The target was a LOB domain-containing protein from the lamiid plants, or possibly one domain of it: MDSSSSSTYSSPCAACKFLRRKCLPGCIFAPYFPPEEPQKFANVHKIFGASNVSKLLKELLPDQREDAVCSLAYEAEARVRDPVYGCIGAISYLQRQVDRLEKELDAANTDLMIQAATTASKDVFKRRTAGPFNRI

The starting design was a 77-residue minibinder: MSSELKALKELIKEAKELMKELEEIVKKLPPDEADRKAEELMAKFFNEAASKGLGPYIPLFARVFKSFILYVKLKNN

Computed backbone of the complex, before any changes:
């Protein structure tokens, strides 16, 4: 067995490629930052820094790490778009959509109430004019 | 339909309040206690969402809460 025959130089993960370092066996980033997704690591590095992410991942159980990376990537992408609010902006956007829809629904209900009242008024007139006493 | 919109509006308000509480928990409690309490509070929120028929929104809120917690942990200590 010869450890020097490993392919450590042929397929660096996105993190090691970004950091311009050798991607050695056991790289904490490699399972979660494939070379096909370079922007994922770039965002996470920009917002959090590689040192902080590495420390976090080492503190987590291996089966917790993928979800943690997903959350870090989600926040980092949100912060690239919205540096002030990050992922909080998704909640605020949803709130604005709900408020808009509520106003539209209230307006539609008001129109229906007016239409119902108008219809009831017409039915009263029909009863007066369409009954058996409506002659001439 | 307006009851679903009203329920979602209230759930969003509760989500914002929960995020404030999560921030304080992460900053003030030891990590193990913070994680346990955060999981308890998020679980209560998700159970409420499901009971109101708002289960389809749980993945969004879950991702936002988890992402926010990690942001607070890494940026504020």
């Amino acid at each position: 067995m010869d450890s020097s025959s490993s392919s450590t130089y042929s397929s660096p993960c996105a993190a090691c490629k970004f950091l311009r370092r050798k991607c050695l066996p056991g790289c904490i980033f490699a399972p979660y930052f494939p070379p096909e997704e370079p922007q994922k690591f770039a965002n996470v590095h920009k917002i959090f820094g590689a040192s902080n992410v590495s420390k976090l991942l080492k503190e987590l159980l291996p089966d917790q790490r993928e979800d943690a990376v997903c959350s870090l990537a989600y926040e980092a992408e949100a912060r690239v778009r919205d540096p002030v609010y990050g992922c909080i902006g998704a909640i605020s956007y949803l709130q604005r959509q709900v408020d808009r829809l509520e106003k539209e629904l209230d307006a539609a209900n008001t129109d229906l109430m007016i239409q119902a009242a108008t219809t009831a008024s017409k039915d009263v007139f029909k009863r007066r004019t369409a009954g058996p006493f409506n002659r001439i | 339909m307006s009851s679903e919109l009203k329920a979602l509006k209230e759930l969003i308000k509760e989500a914002k309040e929960l995020m404030k509480e999560l921030e304080e928990i992460v900053k003030k409690l030891p990590p193990d206690e913070a994680d346990r309490k955060a999981e308890e509070l998020m679980a209560k929120f998700f159970n409420e969402a499901a009971s109101k028929g708002l289960g389809p929104y749980i993945p969004l809120f879950a991702r936002v809460f988890k992402s926010f917690i990690l942001y607070v942990k890494l940026k504020n200590n």

The site on the target was helical. Helix 1 of the binder lay along a stretch from Ile88 to Glu102, rich in aliphatic side chains such as Ile91, Leu94 and Val98. Binder helix 3 ran from the target's Ile91, past Tyr74, Ser71 and the acidic Asp67, to Ile47 and Phe48. All structures and all effects on binding described here were computed, not measured. Each mutant was made from the baseline, the best design up to that point, and compared with it.

The first mutant paired L5Y with F61M and appeared, in the prediction, to compromise binding. In helix 1, Tyr5 kept the leucine's contacts with target Leu101 and Glu102 and also reached Leu105. In helix 3, Met61 rested on target Ile91, as the phenylalanine had. These contacts did not explain the loss or single out either replacement, and both were dropped.

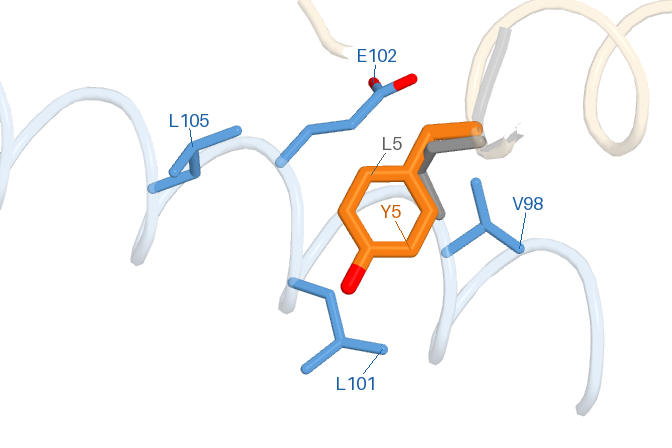
L5Y beside target Val98, Leu101, Glu102 and Leu105, with the old side chain in gray, the new one in orange and target residues in blue. Here and below, any dashes link polar atoms that lie close in one sampled model; the discussion ignores those that don't recur across predictions.

The Y71W mutant gained predicted affinity. Tyr71, in helix 3, had lain against target Phe48, Glu75 and Arg79 and formed a hydrogen bond with the arginine. Tryptophan gave up that bond but kept the packing and extended it to Ile47. The broader ring probably covered this partly hydrophobic patch well enough to outweigh the lost bond. Y71W became the baseline.

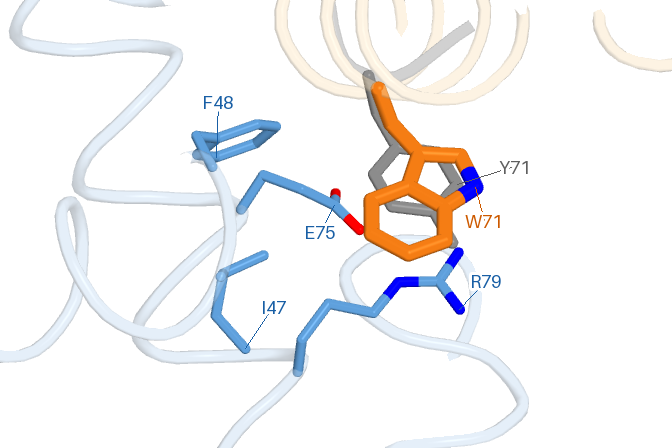
Y71W with target Ile47, Phe48, Glu75 and Arg79.

After K66V, modelled binding moved sharply downward. Lys66 in helix 3 had formed a salt bridge with target Asp67, whereas valine only grazed Asp67 and Ser71. A short, uncharged side chain cannot pair with a carboxylate, so the lost bridge was the likely cause.

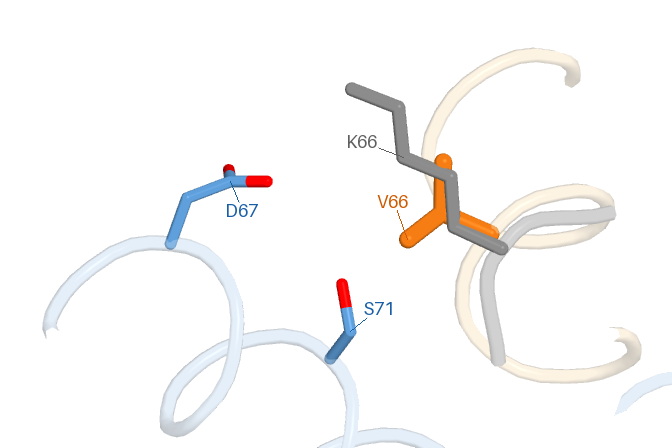
K66V near target Asp67 and Ser71.

L60F was best called neutral for predicted binding. Leu60 in helix 3 had scarcely reached target Tyr74 and Leu94, while phenylalanine settled against Ala90, Ile91 and Leu94. Binder Lys16 also picked up a hydrogen bond to target Gln95. The added contact brought no evident benefit, and the baseline kept its leucine.

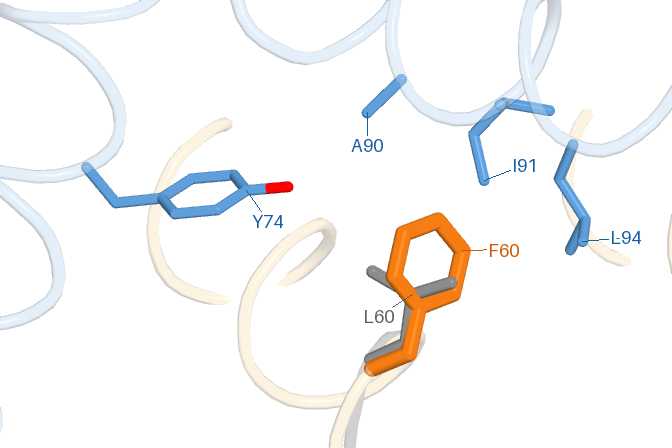
L60F among target Tyr74, Ala90, Ile91 and Leu94.

Swapping in S2L and S67K left a far weaker predicted binder. Ser2, in a loop at the start of the binder, had only brushed target Leu105. Ser67 in helix 3 had sat against target Ser71 and Cys87, with a hydrogen bond to the Ser71 backbone. The mutant could not be placed reliably on the target, so its contacts were unknown. Lysine may have been too large for the serine's space, although neither replacement was tested alone.

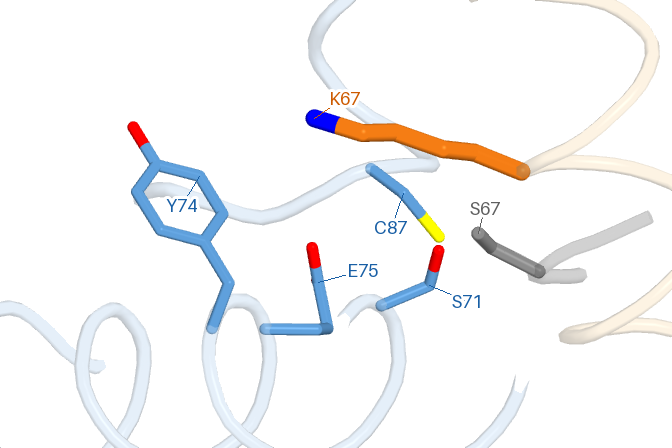
S67K with target Ser71, Tyr74, Glu75 and Cys87.

Once L74V was made, the binder was predicted to grip the target more loosely than the baseline did. Near the end of helix 3, valine still met target Phe48, as leucine had. Elsewhere, binder Lys75 lost its hydrogen bond to the backbone of target Ile47, and binder Ser67 gained contact with target Glu75. Valine is shorter and less suited to a helix, which may have altered how this end was seated.

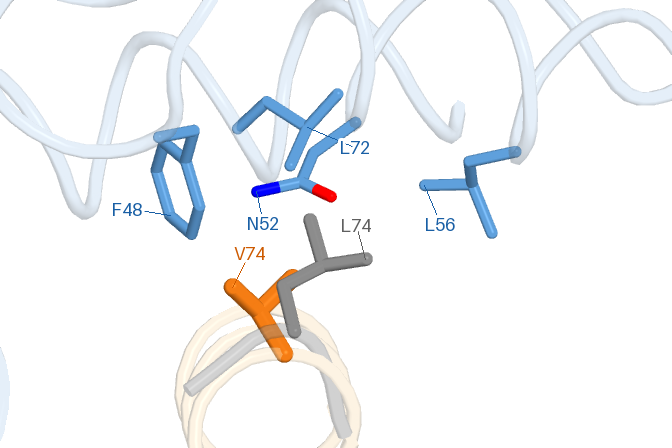
L74V with target Phe48, Asn52, Leu56 and Leu72.

Together, L5E and K16E appeared to compromise computed binding severely. In helix 1, Leu5 had leaned on target Leu101 and Glu102, and Lys16 on target Ile91. No dependable arrangement of the mutant complex emerged. Both replacements put negative charge where there had been nonpolar packing, and target Glu102 might have repelled binder Glu5, but their shares of the loss could not be separated.

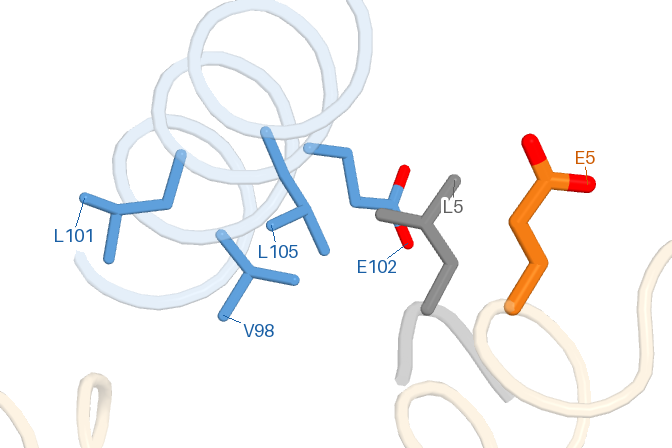
L5E with target Val98, Leu101, Glu102 and Leu105.

The mutant carrying R63I and K66R lost a great deal of predicted affinity. Arg63 in helix 3 had made a salt bridge to target Asp67, donated a hydrogen bond to Ser71 and lain against Cys70 and Tyr74. Isoleucine retained only the Tyr74 contact. Binder Arg66, though still positive, did not reproduce the lysine's salt bridge and merely skimmed target Ser71. Losing both links to Asp67 probably outweighed a new contact between binder Phe68 and target Cys87.

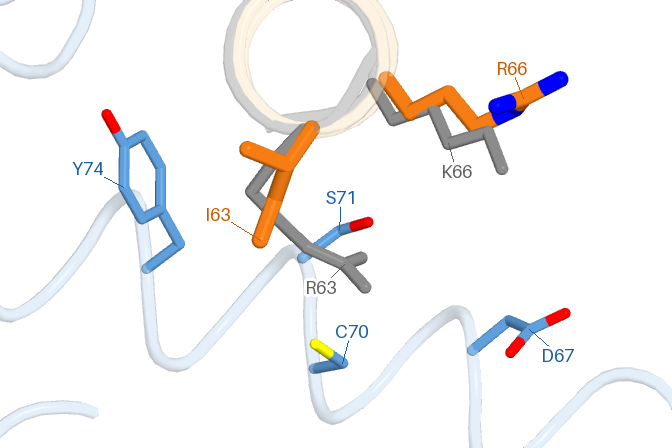
R63I and K66R with target Asp67, Cys70, Ser71 and Tyr74.

With I12V and K66L, modelled binding fell far below the baseline. Ile12 in helix 1 had nestled against target Leu94, Gln95 and Val98, and binder Lys66 had paired with target Asp67. The mutant's position was too uncertain for contacts to be read. Removing the lysine's charge might have sufficed, as K66V suggested, which left the cost of I12V unknown.

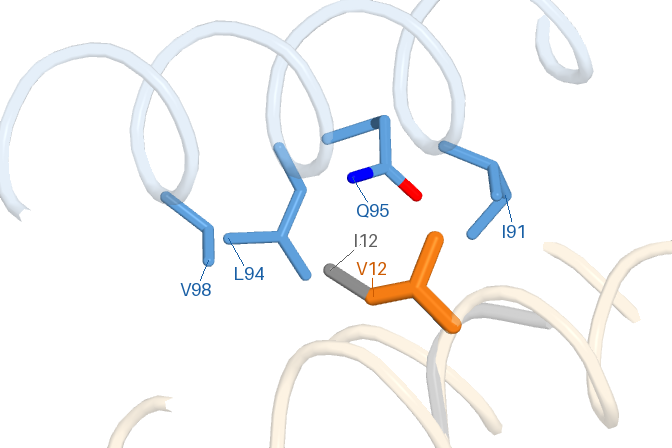
I12V among target Ile91, Leu94, Gln95 and Val98.

The pairing of L5Q with I12V counted as a heavy loser for predicted binding. Binder Gln5 stayed on target Glu102 but lost Leu101, while binder Val12 kept target Leu94 and Gln95 but lost Val98. Binder Met1 also came to rest on Glu102. One replacement added polarity and the other removed a carbon, and together they probably thinned the hydrophobic face of helix 1 too much.

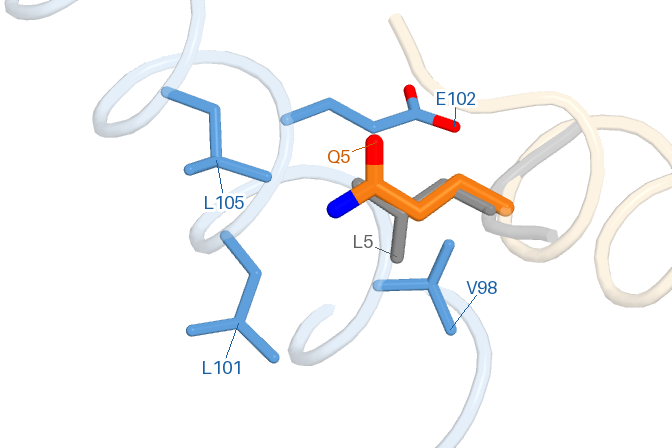
L5Q beside target Val98, Leu101, Glu102 and Leu105.

Introducing R63I and L74I left the binder much weaker in the prediction. Binder Ile63 again touched only target Tyr74, without the arginine's polar bonds. Binder Ile74 kept target Phe48 and added Asn52, but the hydrogen bond from binder Lys75 to the target's Ile47 backbone disappeared. Position 63 was the stronger suspect, though this pair could not establish that.

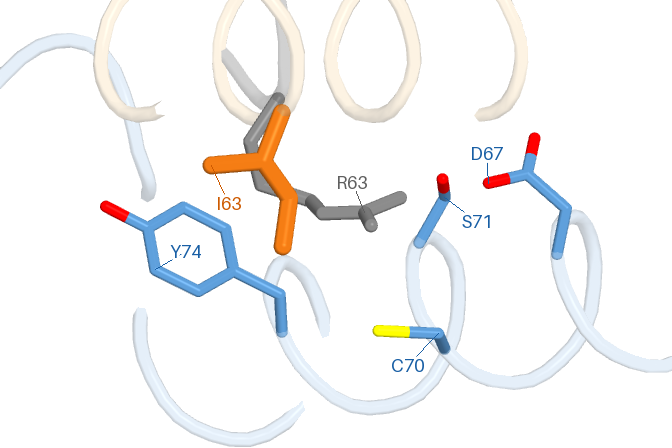
R63I with target Asp67, Cys70, Ser71 and Tyr74.

Once L70F was made, the modelled grip was far looser than the baseline's. Leu70 in helix 3 had fitted against target Leu56, Ala68 and Leu72. Phenylalanine kept those neighbours and added Ser71, and binder Leu74 gained contact with target Leu56. The contacts alone did not account for the drop. Possibly a flat, rigid ring was the wrong shape for a surface that accommodated leucine.

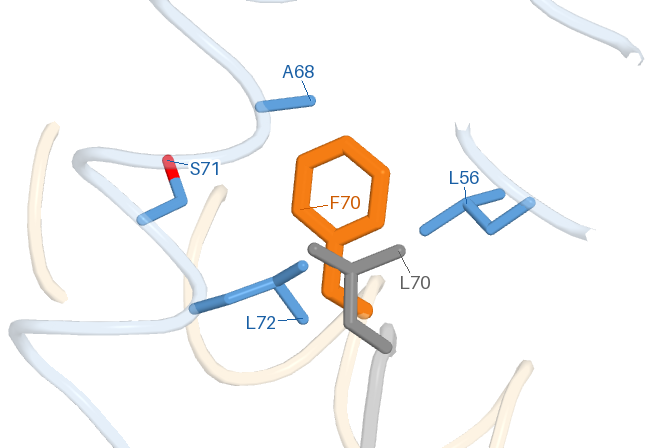
L70F among target Leu56, Ala68, Ser71 and Leu72.

In the computation, L60R appeared to impair binding greatly. Where binder Leu60 had hardly met the target, arginine lay against Leu94, and binder Phe68 gained contact with target Cys87. Because phenylalanine had been tolerated here, size alone was an unlikely explanation. Bringing a charge against a hydrophobic surface with no acidic partner was a more plausible one.

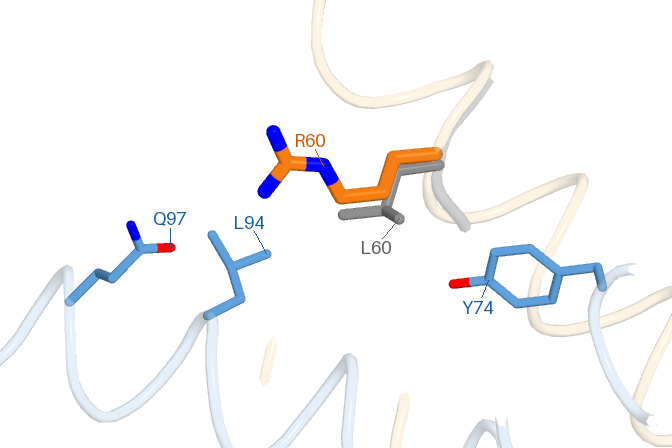
L60R near target Tyr74, Leu94 and Gln97.

The K9I mutant lost much of its predicted affinity. Lys9 in helix 1 had formed a salt bridge with target Glu102, and isoleucine exchanged it for packing against Val98 and Glu102. The result suggested that even on this largely nonpolar stretch, extra hydrocarbon was a poor trade for a charge pair.

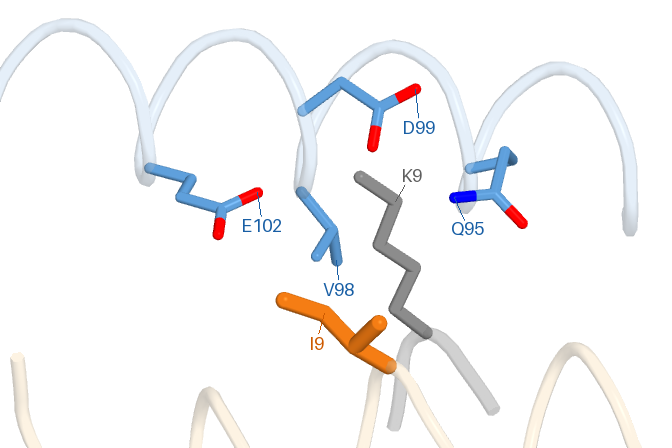
K9I with target Gln95, Val98, Asp99 and Glu102.

After R63I alone, modelled binding moved steeply downward. The binder's isoleucine touched target Cys70, Ser71 and Tyr74, but the salt bridge to Asp67 and the hydrogen bond to Ser71 were gone. This replacement was therefore enough for a large loss without either earlier partner. Since the packing largely survived, the polar bonds seemed to be what mattered.

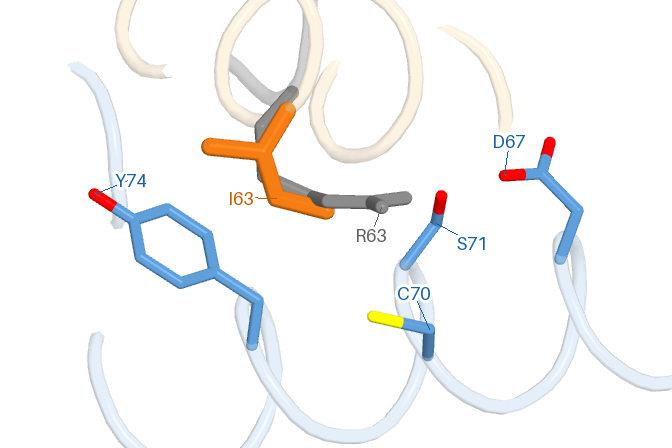
R63I beside target Asp67, Cys70, Ser71 and Tyr74.

R63L came out a loser for predicted binding by a wide margin. Of the arginine's partners on the target, leucine kept only Tyr74. Leucine suits a helix better than isoleucine does, so the poor showing of both pointed to the missing guanidinium group more than to side-chain branching.

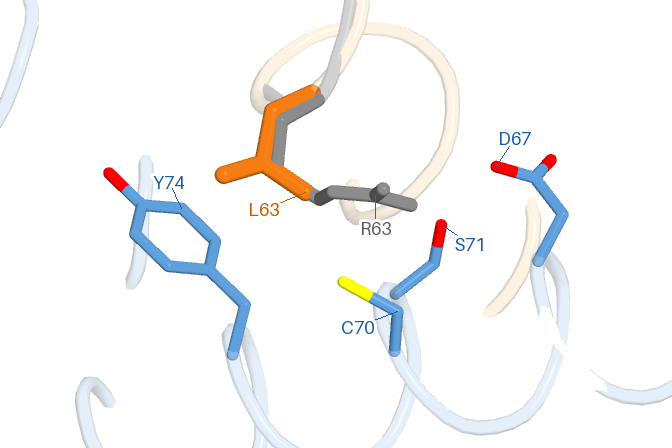
R63L with target Asp67, Cys70, Ser71 and Tyr74.

Swapping in L8F and R63H gave a binder expected to be far weaker. In helix 1, Phe8 kept the leucine's contact with target Val98 but lost Leu94. Binder His63 lay against target Cys70 and Tyr74 without bonding to Asp67 or Ser71. Histidine is polar, but it is shorter than arginine and mostly uncharged. That fitted the other losses at position 63, though L8F may have contributed.

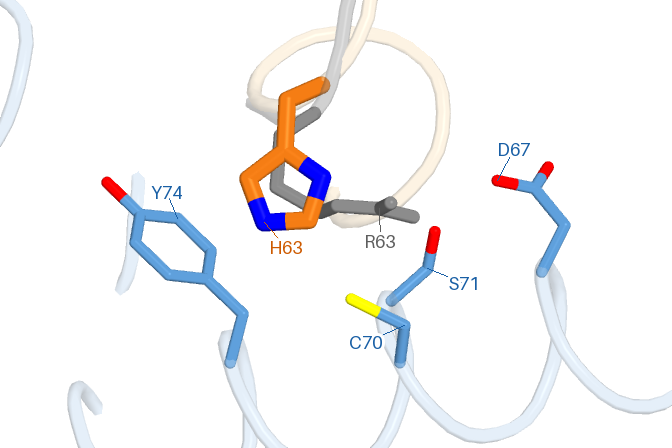
R63H with target Asp67, Cys70, Ser71 and Tyr74.

With K66R and F68L in place, the binder was predicted to hold the target much more loosely. Binder Arg66 again formed no salt bridge, making only glancing contact with target Asp67 and Ser71. Also in helix 3, Leu68 lost the phenylalanine's contact with target Ile88 and scarcely reached Glu75 and Cys87, while binder Met19 gained contact with target Ile91. Either the missing bridge or the lost packing could have caused the decline.

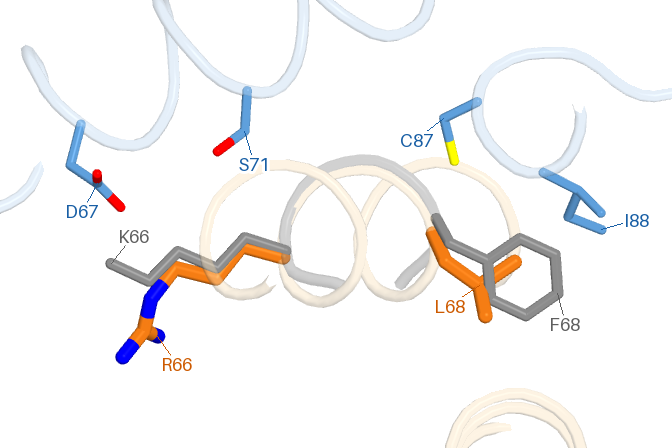
K66R and F68L with target Asp67, Ser71, Cys87 and Ile88.

K16F combined with F68H appeared to boost predicted binding. In helix 1, Phe16 kept the lysine's contact with target Ile91 and added Ser92, while binder His68 stayed on target Ile88, as phenylalanine had. Binder Leu60 now also met Ile91, and binder Lys75 lost its hydrogen bond to the target's Ile47 backbone. An aromatic ring may have covered Ile91 better than lysine did, but neither replacement was isolated, so the credit belonged to the pair. Both were carried forward.

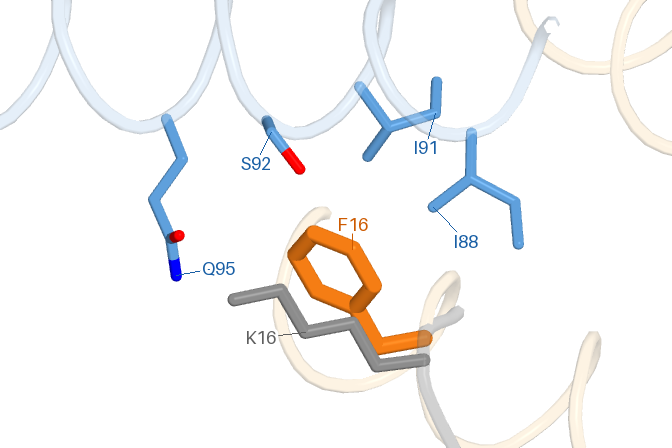
K16F with target Ile88, Ile91, Ser92 and Gln95.

The best design overall carried K16F, F68H and Y71W. Its interface was modelled with confidence, and it was predicted to bind far better than the starting design. Its sequence was: MSSELKALKELIKEAFELMKELEEIVKKLPPDEADRKAEELMAKFFNEAASKGLGPYIPLFARVFKSHILWVKLKNN

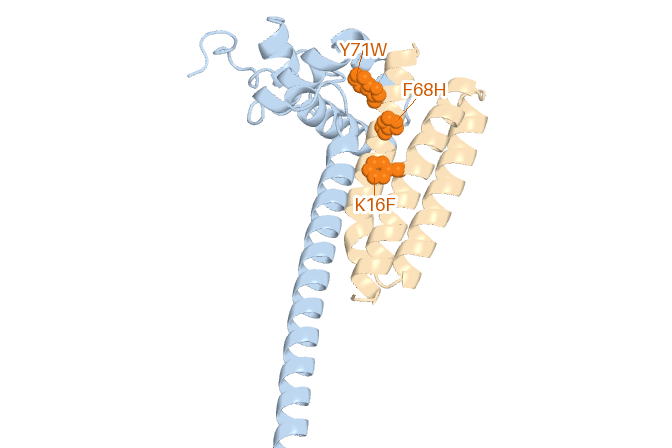
The whole final complex, with the target in pale blue, the binder in pale orange and the side chains of K16F, F68H and Y71W as orange spheres.

For this target, the predictions favored positive side chains that could actually pair with its acids: binder Lys9 with target Glu102, and binder Arg63 and Lys66 with target Asp67. An aliphatic replacement at any one of these positions was enough for a large predicted loss. Even arginine at 66, tried only alongside other replacements, did not form the lysine's bridge.

Around those charge pairs, the predictions favored well-fitted nonpolar packing. On helix 1, Leu5, Leu8, Ile12, Phe16 and Met19 covered the target from Ile88 to Leu101. On helix 3, tryptophan was preferred to tyrosine at 71, over target Ile47 and Phe48, and leucine fared best among the residues tried at 70 and 74. A small serine at 67 and a ring at 68 also belonged to the favored interface, although the evidence there, as at 5, 8, 12 and 16, came only from paired replacements. The hydrogen bond from binder Lys75 seemed dispensable, since the best design lacked it.

The predictions argued against trading salt bridges for packing, placing a charge at binder position 60, or making the nonpolar face of helix 1 smaller and more polar. They also discouraged adding bulk merely to touch more of the target, since phenylalanine brought no computed gain at 60 and a large computed loss at 70.